The target is aspartate kinase from an unclassified member of the Cyanobacteriota, possibly just one domain of the enzyme: MSLIIQKYDQAYLESVEKIRTVASHICQTVKAGNSVVVVAPVMAEMTARWIGFADEISTNSYLRERNMIIAAGEQVAIALLSMALQELGQPAISLTNYQIGIITEAEYMDPLSLNIQTERIERYLNEEKVVVLTDFHNLTTTENIEIWPLEQGVIDASTDAFIIALSAKLQANHCEIYTDKCGLFTAYPQILPNIRL

The starting design is an 82-residue minibinder: DEEDENEERYEKFDEFYEIFRKKYKKIDEEADDEESRKKRILFSQFFKKLVVFRAALKFGFPPDPSEVDELLEVFERFLEKN

Folding the sequences together gives this model.
């Protein structure tokens, strides 16, 4: 059984219509004879509204609490995508970083220092479920993630490195990265080129 | 052989990653003025490439060797200047 890891950037999950399109594409990948693990982005517009509430409360950083809000946005995204898959008749389950056992005090968000436990992911794949994961960051698993303010570009690059590590641990056949931006990441053809739906 | 060359490339990227990580942390702690902001943007662009290339080399998805070697030269010059 071939395993494919698919990562989607934020442009792909910004609306219910787009979420349904992504779910349909994943179903096509499964019908082609593949197991699929999906890494889904935060719903940026919705999460930005919630960060706006934090800004109204205080101009101070409160970095831990703001990261909690971002983590909530990630949970919403994977839950909605999992629902969309199941509405199409494809068994699916969403798992947060905590639920898959990413437990690390990785200094400065080093994705290579993450302890990625794959046993739960593998179990659901063996049950023929699509596994839907959040973007990587250890912000959701610890009380002490204040190593520095995170730029979105650094988060994106760390997520891509996490996907490379996850692919190796799961022995995935390849990674498919779906983005509408020409960036640093498009220079890695072995991970597959940018693909538009 | 090619595997040995990629291991040497990984070690160079890992070394640069640690240098950049420390420098970026210090820059990120500086006051938020225009010069510091430009510096953070520039460092962020290079750090993004470091993070991904390092992981790709580590886990057996090596990027094109000429691209890797070119990037190492760019990183070395950038660190000497900054």

The binder's second helix lies across a largely nonpolar patch of the target that includes Leu112, Val154, Ala157, Ala161, Ile164, Ala165 and Ala168. Target loops border the patch with Asp110, Glu151 and Tyr188, and the binder's first helix reaches toward the target's Tyr108 and Trp148. All structures and effects on binding described here come from computation, not experiment.

Trial 1: what happens if the binder's Lys58 goes to Glu and Pro62 to Phe?

Result: Predicted binding is sharply reduced. Lys58, in the second helix, lay against target Leu112, while Pro62, in the following loop, had no regular partner. Now the binder cannot be placed with confidence. A new negative charge near target Asp110 or the loss of a loop-stiffening proline could be responsible, but the pair cannot be separated.

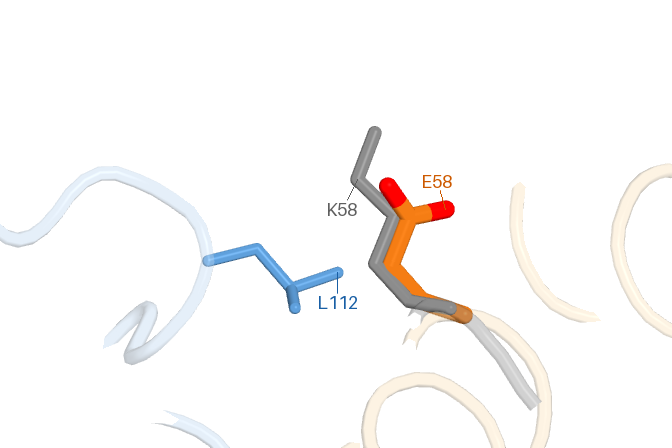
Lys58 to Glu beside target Leu112, with the old side chain gray, the new one orange and target residues blue. Dashes in these pictures mark polar contacts in a single prediction; the text counts only contacts that most of the models share.

Trial 2: how does Asp28 to Lys, in the first helix, fare?

Result: Predicted binding is essentially unchanged. Asp28 touched target Pro149, whereas lysine finds no lasting partner. The binder shifts and loses its Ser44 hydrogen bond to target Glu151, among other contacts, so these seem dispensable. The starting design stays.

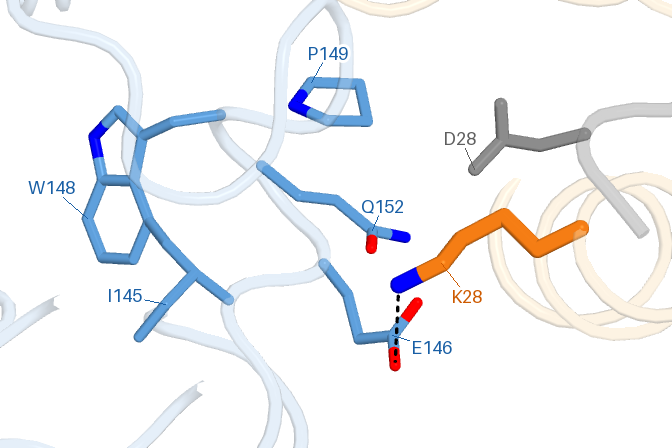
Asp28 to Lys near target Trp148 and Pro149.

Trial 3: what does Tyr24 to Phe do?

Result: There is no real change in predicted binding. This first-helix ring still meets target Trp148 and adds Pro149 as the binder shifts, though contacts with target Leu184 and Phe185 lapse. The hydroxyl appears unnecessary here, and the change is not kept.

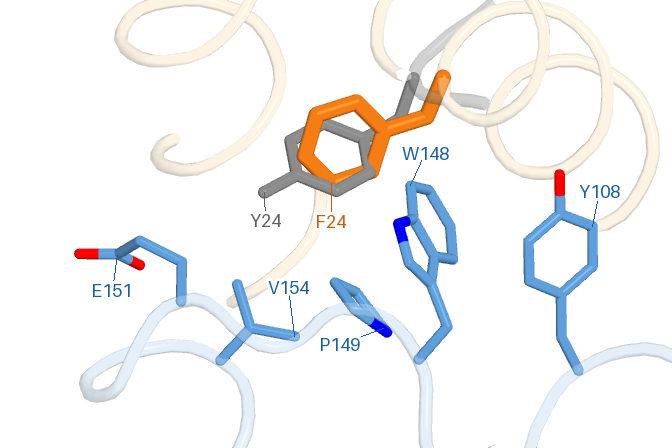
Tyr24 to Phe with target Trp148 and Pro149.

Trial 4: what about Tyr17 to Val together with Glu67 to Ser?

Result: The pair greatly reduces predicted binding. Tyr17, in the first helix, rested on target Asp110, and Glu67, in the third, only grazed target Ala187. No reliable complex emerges. Valine is shorter than tyrosine and less suited to a helix, which may matter, but neither change is tested alone.

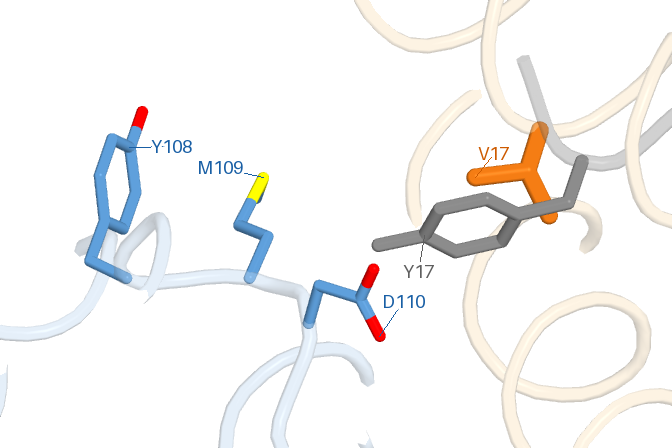
Tyr17 to Val near target Tyr108, Met109 and Asp110.

Trial 5: what follows from Lys48 to Met, in the second helix?

Result: Predicted binding stays about level. Lysine lay along target Gly153, Ala157 and Leu184. Methionine, similarly long but uncharged, trades Leu184 for Val154. Removing the charge seems to gain nothing by itself, and lysine stays.

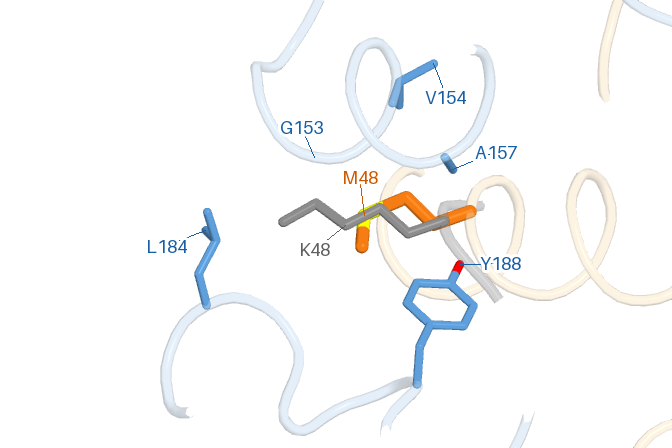
Lys48 to Met among target Gly153, Val154, Ala157 and Leu184.

Trial 6: and Lys49 to Trp, one position along?

Result: Predicted binding is reduced. Lysine touched target Leu184, but the bulky tryptophan settles on nothing. The binder moves, gaining contacts with target Trp148 and a salt bridge from its Lys25 to target Glu146, which apparently do not compensate. The change is dropped.

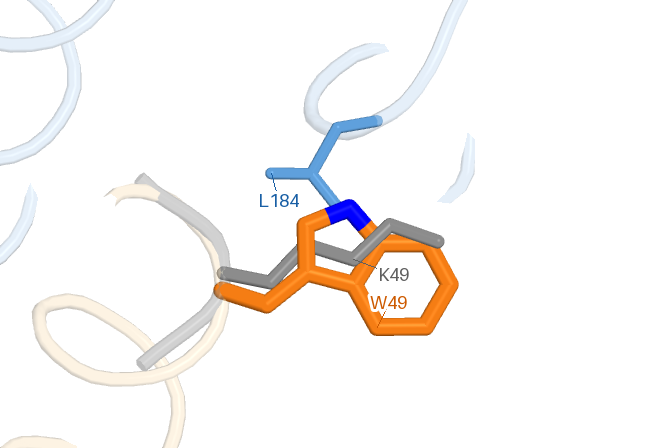
Lys49 to Trp beside target Leu184.

Trial 7: how does the design respond to Lys48 to Ala?

Result: Predicted binding is improved, making this the best design so far. Alanine gives up lysine's contacts and touches only target Val154, and the binder's Ser44 loses its hydrogen bond to target Glu151. Since methionine brought no gain, the likely benefit is small size, which could let the helix sit more comfortably on the target.

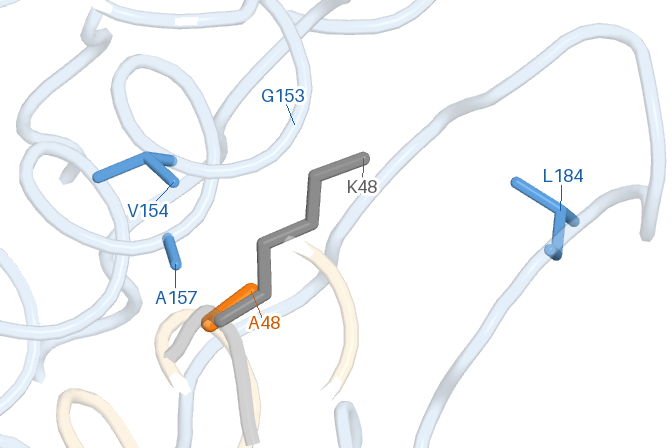
Lys48 to Ala with target Gly153, Val154, Ala157 and Leu184.

Trial 8: with Ala48 in place, what comes of Lys49 to Ala plus Arg54 to Tyr?

Result: A large reduction in predicted binding follows. In the best design so far, Lys49 touches target Pro193 and Ile195, while Arg54, also in the second helix, forms a salt bridge with target Asp110 and leans on Leu112. The variant has no dependable placement. Tyrosine cannot supply that charge pair, a plausible cause, though Ala49 may contribute.

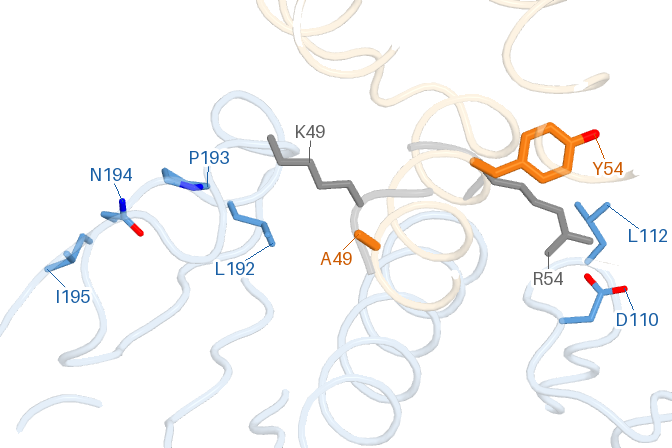
Arg54 to Tyr and Lys49 to Ala, with target Asp110, Leu112, Pro193 and Ile195.

Trial 9: what if Phe46 goes to Tyr and Phe61 to Ala?

Result: Predicted binding is much the same. Phe46, in the second helix, touched target Leu197, and the loop residue Phe61 touched Ile164 and Ala168. Neither replacement holds a contact, suggesting that both rings are peripheral. The pair is not carried forward.

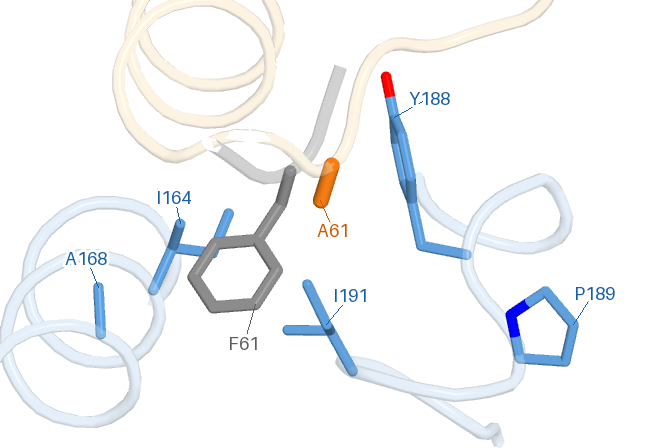
Phe61 to Ala near target Ile164 and Ala168.

Trial 10: what is the effect of Arg54 to Asn with Arg77 to Lys?

Result: These changes reduce predicted binding. Short, neutral asparagine loses the salt bridge and merely brushes target Pro111, and the binder's Tyr17 also leaves target Asp110. Position 77, in the third helix, has no consistent target contact either way, so position 54 is the likelier cause.

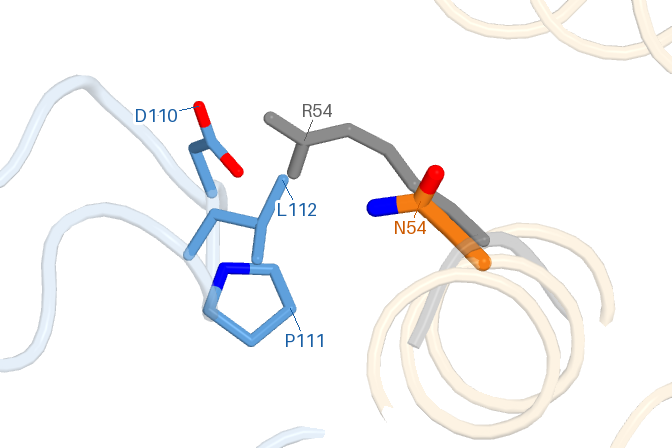
Arg54 to Asn with target Asp110, Pro111 and Leu112.

Trial 11: how do Val51 to Ile and Phe53 to Tyr, both in the second helix, fare?

Result: Together they improve predicted binding, and both join the best design so far. Ile51 keeps target Ala157 but loses Pro111. Tyr53 meets target Leu192 as phenylalanine did, and the binder's Val52 now reaches it too. Isoleucine may fill the nonpolar surface better, but the contacts do not clearly explain the gain or say which change provides it.

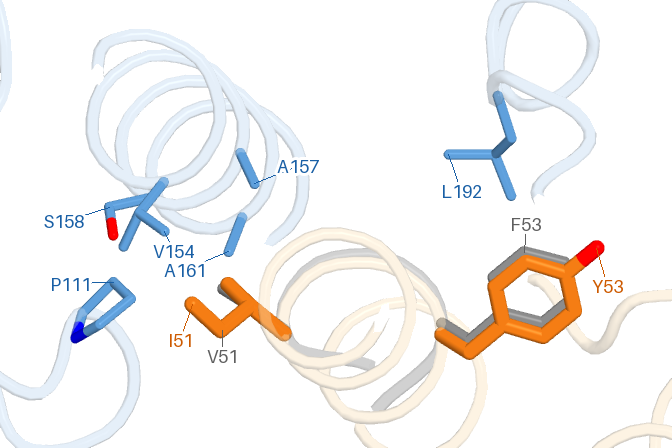
Val51 to Ile and Phe53 to Tyr, with target Pro111, Ala157 and Leu192.

Trial 12: what happens with Phe59 to Tyr, at the end of the second helix?

Result: Predicted binding is effectively unaltered. Both rings nestle among target Leu112, Ile164, Ala165 and Ala168, so there seems to be room for a hydroxyl but no reward for it. Phenylalanine stays.

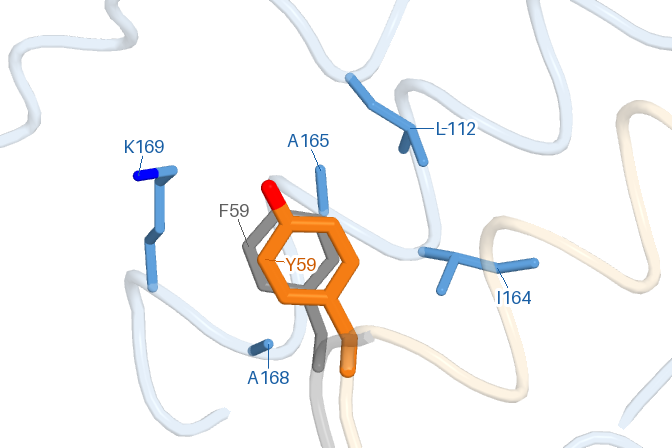
Phe59 to Tyr among target Leu112, Ile164, Ala165 and Ala168.

Trial 13: and Phe59 to Leu?

Result: Here predicted binding is reduced. Leucine touches the same target residues, but the binder's Ala55 loses target Ile164 and its Val52 loses Leu192, while new contacts form with target Tyr188 and Pro193. Given tyrosine's result, a broad aromatic ring probably fills this spot better than leucine can.

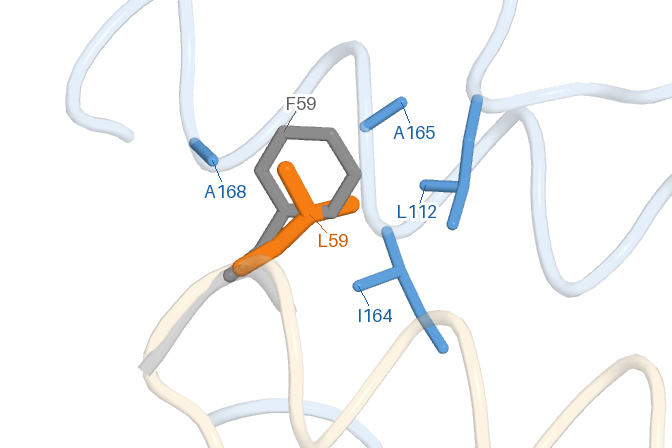
Phe59 to Leu among target Leu112, Ile164, Ala165 and Ala168.

Trial 14: what do Arg21 to Met and Ser44 to Met do together?

Result: They leave predicted binding roughly where it was. Position 21, in the first helix, switches from target Tyr108 to Trp148. Position 44, in the second, keeps target Glu151 and adds Val154. The extra nonpolar contact brings no evident net benefit, and neither change is kept.

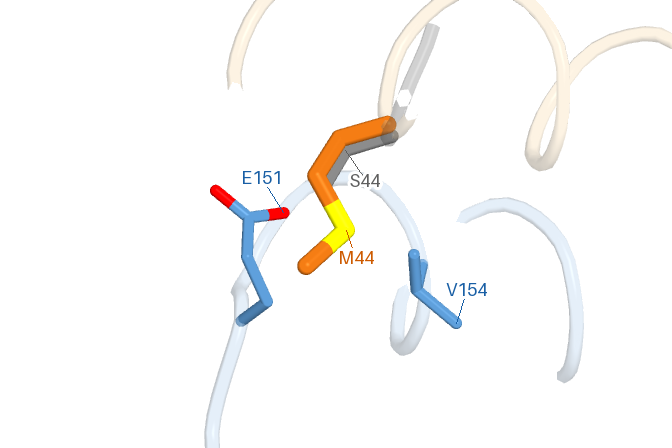
Ser44 to Met beside target Glu151 and Val154.

Trial 15: what about Arg54 to Ala combined with Phe59 to Val?

Result: Predicted binding is heavily reduced. Ala54 cannot form the salt bridge and hardly reaches target Leu112, while Val59 retains only Ala168. The binder shifts, and although its Tyr17 gains a hydrogen bond to target Asp110, its Glu18 comes close to that like charge. Earlier trials suggest both changes hurt, though their shares are unknown.

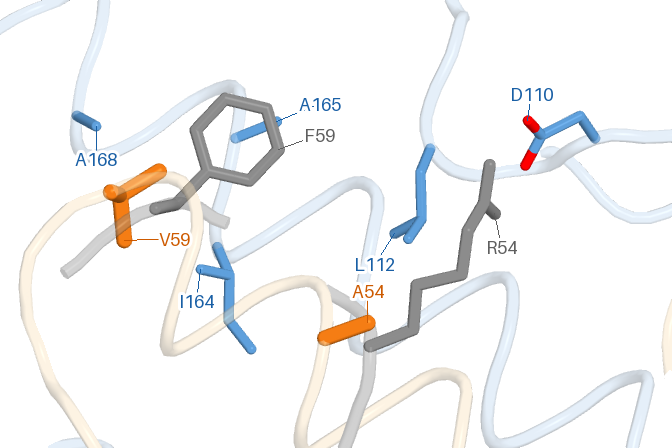
Phe59 to Val and Arg54 to Ala, with target Asp110, Leu112, Ile164, Ala165 and Ala168.

Trial 16: what comes of Ala56 to Leu, in the second helix?

Result: Predicted binding is improved, and the change is kept. Alanine only skimmed target Ile164, whereas leucine sits firmly against it. The binder shifts and its Val52 loses target Leu192, but fuller burial of the nonpolar Ile164 plausibly outweighs that.

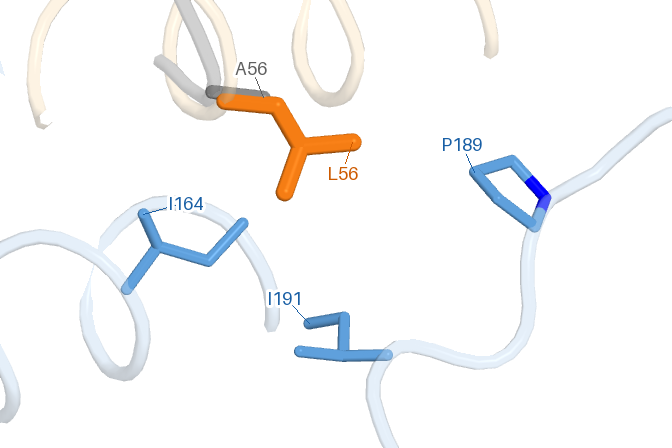
Ala56 to Leu with target Ile164, Pro189 and Ile191.

The best design overall carries Lys48 to Ala, Val51 to Ile, Phe53 to Tyr and Ala56 to Leu. Its modelled interface is confident, and its predicted binding is greatly improved over the start: DEEDENEERYEKFDEFYEIFRKKYKKIDEEADDEESRKKRILFSQFFAKLIVYRALLKFGFPPDPSEVDELLEVFERFLEKN

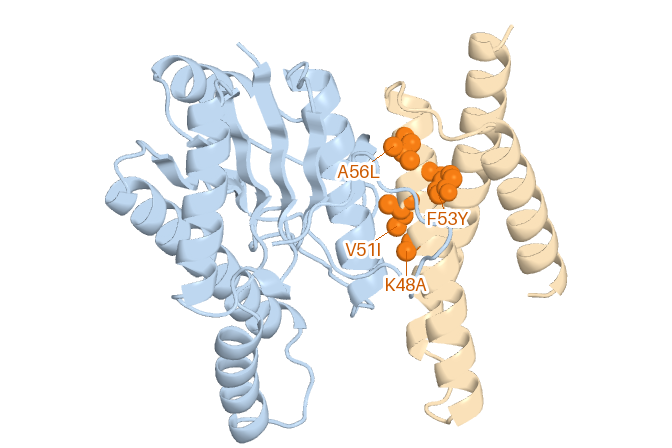
The whole final complex, with the target pale blue, the binder pale orange and side chains that differ from the start as orange spheres.

For this target, the predictions favor a helix with a closely fitted nonpolar face. On the binder, that means small alanine at 48, finally resting on target Phe185; Ile51 and Val52 over target Ala157; Ala55 and Leu56 against target Ile164; and an aromatic ring at 59 among target Leu112, Ile164, Ala165 and Ala168. Ile51 is supported only in combination with Tyr53. At the edge, the predictions favor keeping Arg54 paired with target Asp110, since every variant lacking it fares worse, though each has a second change.

The same predictions argue against tryptophan at 49 and a smaller, nonaromatic side chain at 59. They also advise caution in replacing Tyr17 or Lys58, each changed only within a damaging pair. The substitutions tried at binder positions 21, 24, 28, 44, 46 and 61 make little computed difference.